Scientist: Our target is the small subunit of propanediol dehydratase: MGKTATNKTLDEFTLENVLSDKVTAQDMRITPDTLRIQAAIARDAGRDRLAMNFERAAELTAVPDDRILEIYNALRPYRSTKEELMAIADDLENRYQAKICAAFVREAATLYVERKKLKGDD

The starting antibody Fv is: VH: QVQLVQSGAEVKKPGASVKVSCKAFGYTFKKYDIHWVRQAPGQGLEWVGWIFPLNGNTNYAQKFQGRVTMTRDTSISTAYMELSRLRSDDTAVYYCARDGELSLDDDYLEYWGQGTMVTVSS VL: DIQMTQSPSSVSASVGDRVTIACRASQSVYYHLNWYQQRPGKAPQLLIYAASKLQSGVPSRFSGSGSGTDFTLTINSLQPEDFATYYCQQTYSSGFTFGGGTKLEIK

What is the site like?

Colleague: It combines helices rich in acidic residues with a loop bearing two arginines. The structures are modeled, so read every effect on binding as a prediction rather than a measurement. Numbering is sequential along each chain, and residues without a heavy-chain or light-chain label are the target's.

Scientist: What about heavy-chain Phe52Ile and Asn59Phe? The original phenylalanine rests against Glu70 and Asn73, while the asparagine grazes Tyr78.

Colleague: Predicted affinity decreases, so the starting design remains our template, the best so far. No reliable pose emerges to explain why.

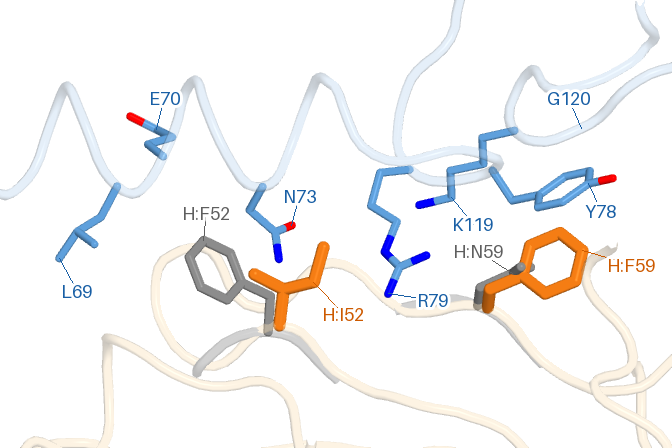
Heavy-chain Phe52Ile and Asn59Phe overlaid on the earlier pose near Glu70, Asn73 and Tyr78, with old side chains gray, new ones orange and target residues blue. These views use one predicted model apiece and draw its polar contacts as dashes; a bond that most other predictions lack is treated as absent in the text.

Scientist: And heavy-chain Asn57Arg with light-chain Tyr92Gly? The asparagine brushes Arg79. The tyrosine lies against Lys117 and makes backbone hydrogen bonds to it and Tyr78.

Colleague: Predicted affinity increases greatly, and both edits enter the template. The arginine hydrogen-bonds to Arg79's backbone and forms a salt bridge with Glu84, though it sits near the positive Lys119. The glycine keeps only the Tyr78 bond, and the light chain gains contacts with Asp122. Arginine's reach and charge plausibly help, but neither edit can be credited alone.

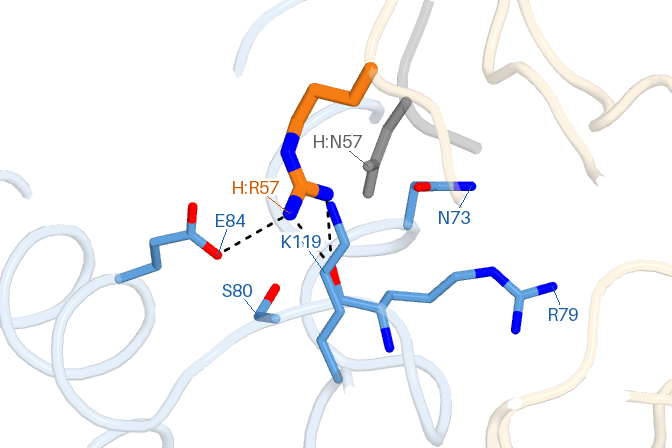
Heavy-chain Asn57Arg with Arg79, Glu84 and Lys119.

Scientist: How do heavy-chain Leu54Phe and Leu104Lys fare? The first leucine contacts Asp66, Leu69 and Glu70, the second Tyr72, Leu75 and Arg76.

Colleague: That design is far inferior by the score. Phenylalanine keeps the same neighbors, but lysine only skims Arg76. Trading nonpolar packing for a positive charge beside an arginine is a likely cost.

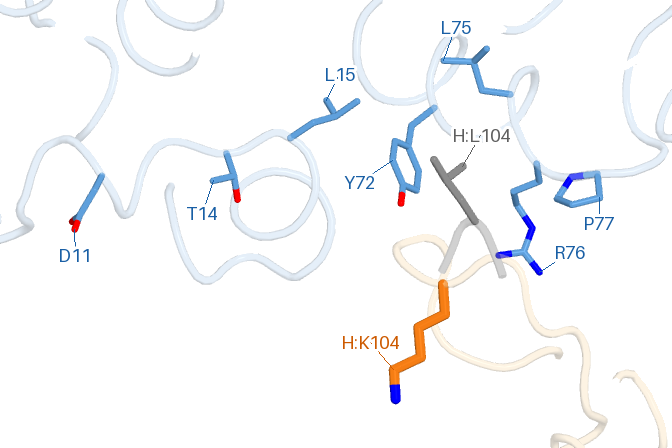
Heavy-chain Leu104Lys with Tyr72, Leu75 and Arg76.

Scientist: Take heavy-chain Asn55His and Ser103Asp. The asparagine lightly touches Glu70, and the serine makes backbone hydrogen bonds to Tyr72 and Arg76.

Colleague: The predicted effect is strongly negative. Histidine's contact stays marginal, aspartate keeps only the Arg76 bond, and heavy-chain Arg57 loses its bridge to Glu84. The pair may disturb how the loops sit.

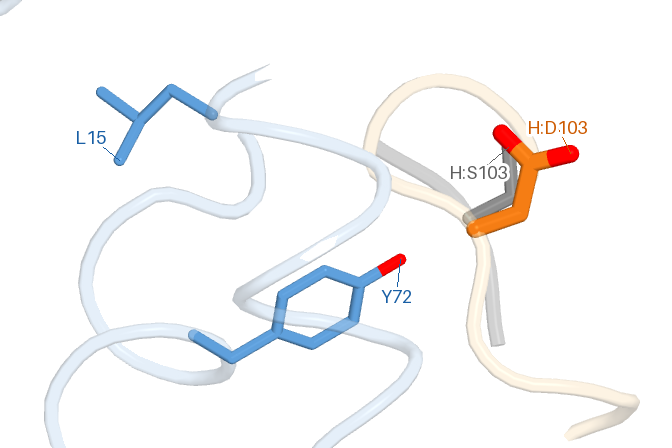
Heavy-chain Ser103Asp with Leu15 and Tyr72.

Scientist: What does heavy-chain Asp107Glu do? The aspartate forms salt bridges with Arg76 and Arg79.

Colleague: The design is superior by the score and becomes the template. Glutamate keeps both bridges and also lies against Arg76, probably thanks to its extra methylene. Elsewhere, heavy-chain Leu102 gains contact with Ser20, and light-chain Ser94 with Tyr78 and Asp122, while some polar contacts lapse, including the bridge from heavy-chain Asp99 to Arg79.

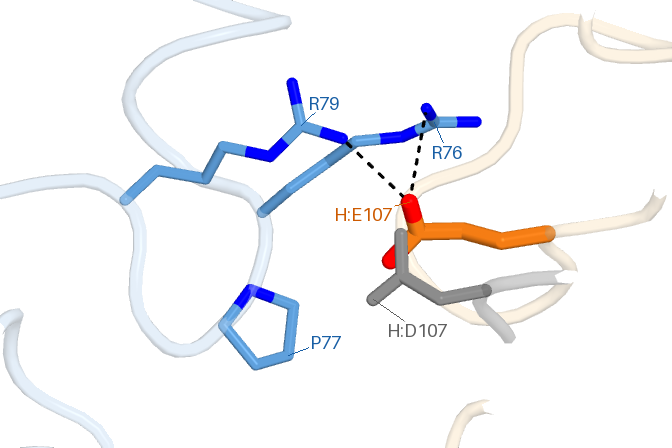
Heavy-chain Asp107Glu with Arg76, Pro77 and Arg79.

Scientist: And light-chain Ser93Lys, where the serine just reaches Tyr78 and Asp122?

Colleague: It is less likely to bind, by the model. Lysine grazes Tyr78 and forms no bridge with Asp122, while light-chain Ser94 loses its backbone bond to that aspartate. The longer side chain may unsettle the loop.

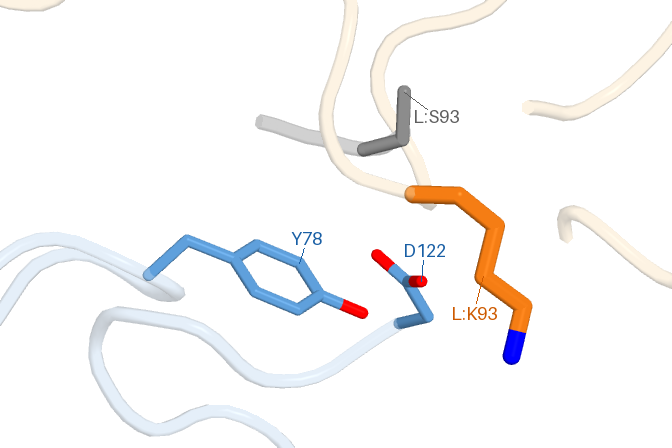
Light-chain Ser93Lys with Tyr78 and Asp122.

Scientist: Consider heavy-chain Phe52Leu and Leu102Asp. The phenylalanine rests on Asn73, and the original leucine on Leu19, Ser20 and Tyr72.

Colleague: Predicted affinity decreases sharply. The new leucine still meets Asn73, but aspartate finds no stable partner, and heavy-chain Glu107 loses its Arg76 bridge. A short, charged side chain probably suits the largely nonpolar patch poorly, though either edit could contribute.

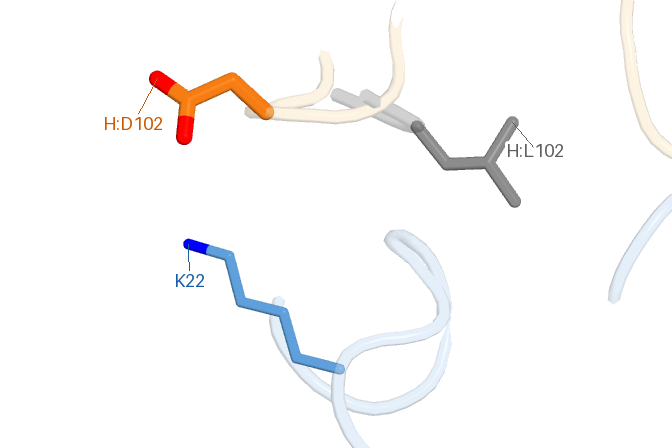
Heavy-chain Leu102Asp with Lys22, the old binder overlaid on the new pose.

Scientist: What about heavy-chain Leu102Gln alone, replacing that same leucine against Leu19, Ser20 and Tyr72?

Colleague: Predicted affinity is about unchanged, so the template stays. Glutamine loses Leu19 but keeps the other two, suggesting that a neutral polar side chain works if it is long enough.

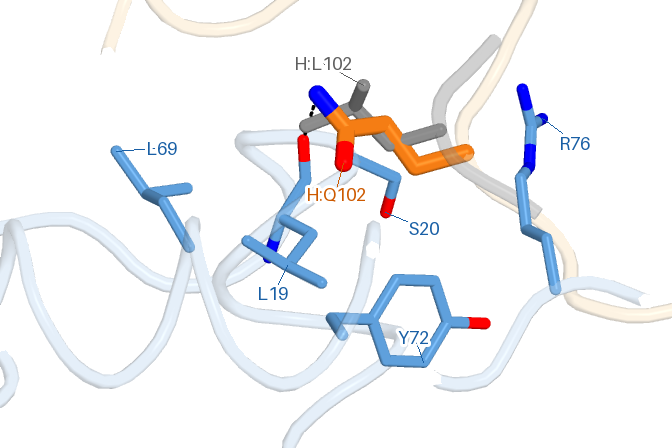
Heavy-chain Leu102Gln with Leu19, Ser20 and Tyr72.

Scientist: How about heavy-chain Asp33Pro with light-chain Gly92Tyr? The aspartate hydrogen-bonds to Asn73 and bridges Arg76 and Arg79, while the glycine now only brushes Tyr78.

Colleague: This design is much less likely to bind, by the model. Its pose is too uncertain to read contacts from. Proline removes a well-connected carboxylate and constrains the backbone, which may matter, but so may the restored tyrosine.

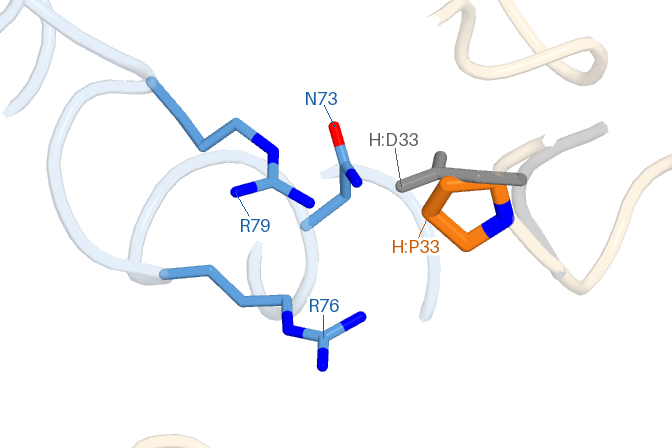
Heavy-chain Asp33Pro with Asn73, Arg76 and Arg79.

Scientist: What happens with heavy-chain Trp50Val? The tryptophan lies against Arg79.

Colleague: The predicted effect is negative. Valine hardly reaches Arg79, and although heavy-chain Asn59 picks up contact there, heavy-chain Asn55 loses a hydrogen bond to Glu70. A broad aromatic face probably supports the arginine better.

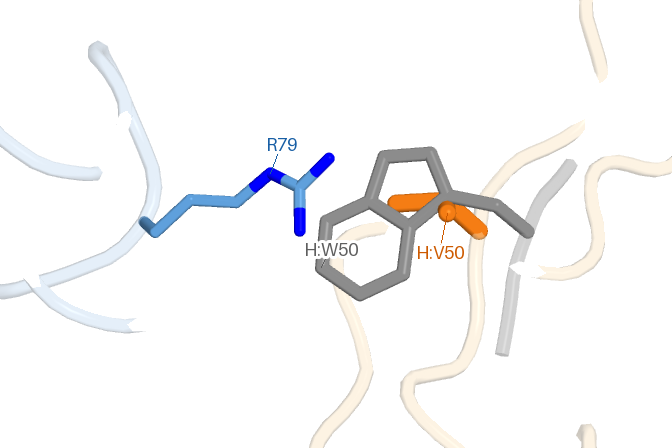
Heavy-chain Trp50Val with Arg79.

Scientist: And heavy-chain Glu107Trp with light-chain Ser93Leu? The glutamate bridges Arg76 and Arg79, and the serine skims Tyr78 and Asp122.

Colleague: By the score, the design is far inferior. Tryptophan settles against Arg76 and Pro77 without either bridge, and leucine just grazes Tyr78. Added bulk seems a poor substitute for charge pairing, though the two edits' effects cannot be separated.

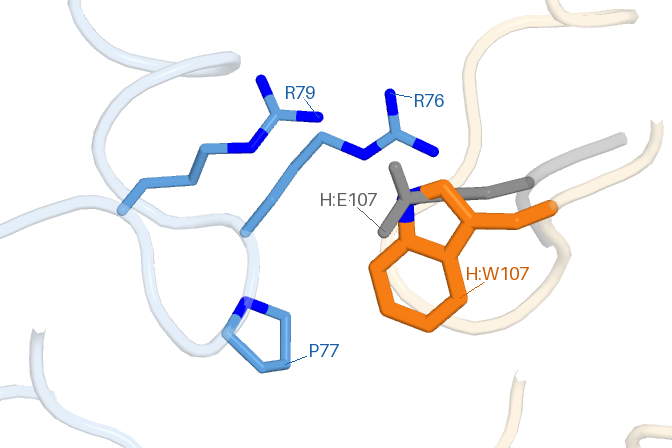
Heavy-chain Glu107Trp with Arg76, Pro77 and Arg79.

Scientist: Take heavy-chain Glu101Lys with light-chain Gly92Tyr. The glutamate pairs with Lys22, and the glycine lightly touches Tyr78.

Colleague: Predicted affinity decreases greatly. The Lys22 bridge disappears, the new lysine merely brushes Arg76, and tyrosine adds no firm contact. Charge reversal near basic residues is a plausible cause, with the tyrosine's share again unknown.

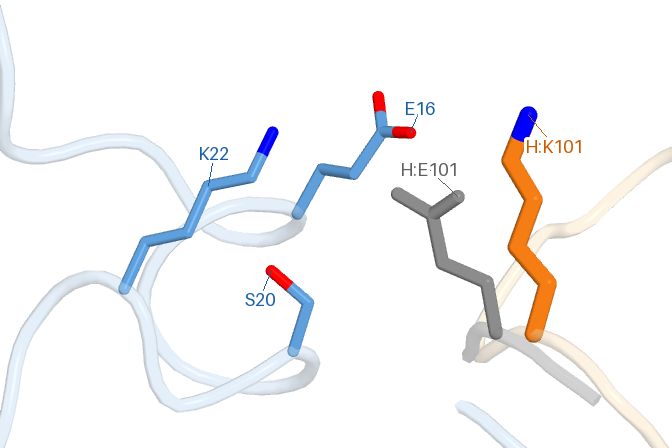
Heavy-chain Glu101Lys with Glu16, Ser20 and Lys22.

Scientist: What of heavy-chain Lys30Arg? The lysine forms a salt bridge with Asp66.

Colleague: The predicted effect is roughly neutral, and the template keeps lysine. Arginine preserves the bridge and adds packing against Asp66, so either positive side chain appears to serve.

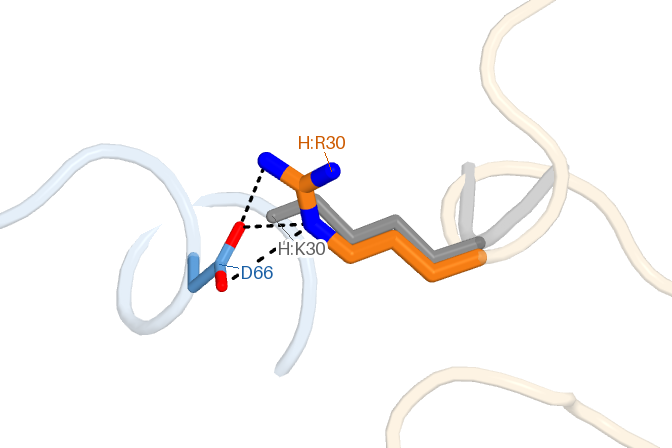
Heavy-chain Lys30Arg with Asp66.

Scientist: And heavy-chain Asp99Gln, where the aspartate bridges Arg76?

Colleague: It is about level by the score, so aspartate stays. Glutamine hydrogen-bonds to Arg76 instead. That may suffice because heavy-chain Asp33 and Glu107 already supply negative charge there.

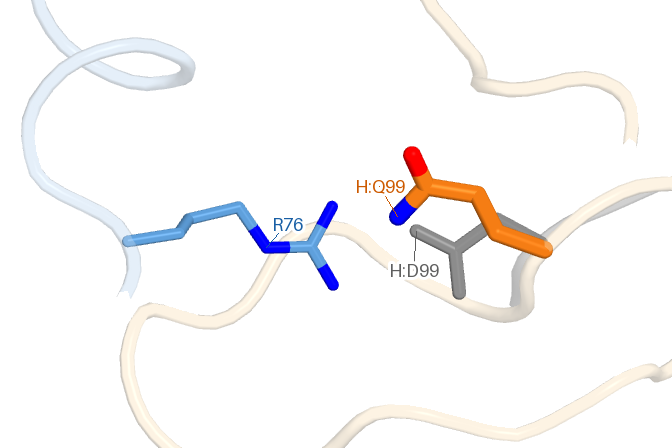
Heavy-chain Asp99Gln with Arg76.

Scientist: How do heavy-chain Asp99Tyr and Ser103Ala fare? Both original residues hold Arg76, by a salt bridge and a backbone hydrogen bond respectively.

Colleague: The predicted effect is strongly negative. Tyrosine leans on Arg76, alanine only skims Glu16, Tyr72 and Arg76, and heavy-chain Asp33 loses its Arg76 bridge. Together the edits appear to disrupt the polar network around that arginine.

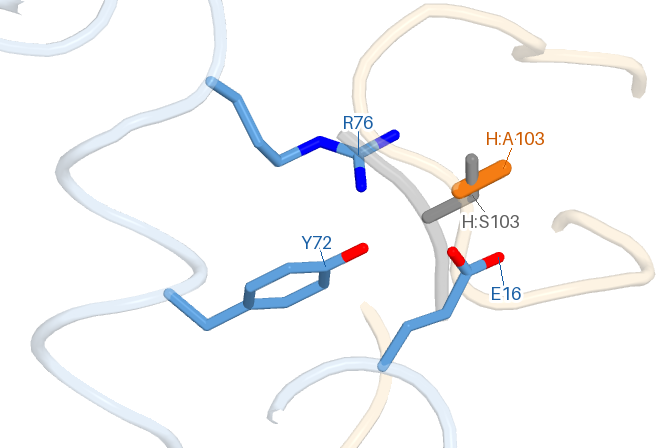
Heavy-chain Ser103Ala with Glu16, Tyr72 and Arg76.

Scientist: Which design is best overall?

Colleague: The template carrying heavy-chain Asn57Arg and Asp107Glu with light-chain Tyr92Gly. Its predicted affinity is far above the start's, and its interface is modeled with confidence: VH: QVQLVQSGAEVKKPGASVKVSCKAFGYTFKKYDIHWVRQAPGQGLEWVGWIFPLNGRTNYAQKFQGRVTMTRDTSISTAYMELSRLRSDDTAVYYCARDGELSLDDEYLEYWGQGTMVTVSS VL: DIQMTQSPSSVSASVGDRVTIACRASQSVYYHLNWYQQRPGKAPQLLIYAASKLQSGVPSRFSGSGSGTDFTLTINSLQPEDFATYYCQQTGSSGFTFGGGTKLEIK

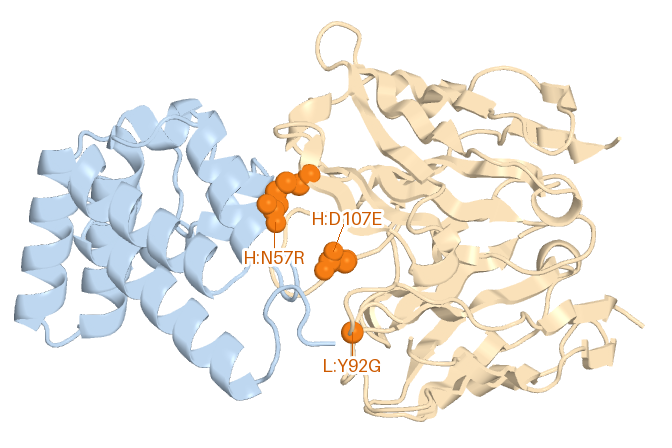
The final complex, with the target pale blue, the binder pale orange and side chains that differ from the start as orange spheres.

Scientist: So what does this target want from a binder?

Colleague: The predictions favor acids at heavy-chain 33 and 107 to hold Arg76 and Arg79, preferably glutamate at 107, with heavy-chain Trp50 against Arg79. Around that core, they favor heavy-chain Leu104 on Tyr72 and Leu75, an acid at heavy-chain 101 facing Lys22, and heavy-chain Arg57 together with light-chain Gly92. Of these, only heavy-chain 50 and 107 are isolated by single edits.

There is some freedom in the heavy chain: lysine or arginine at 30, aspartate or glutamine at 99, and leucine or glutamine at 102. The predictions argue against shrinking the tryptophan, placing lysine at light-chain 93, and combinations that put charges on the patch around Tyr72 or strip Arg76 of its polar partners.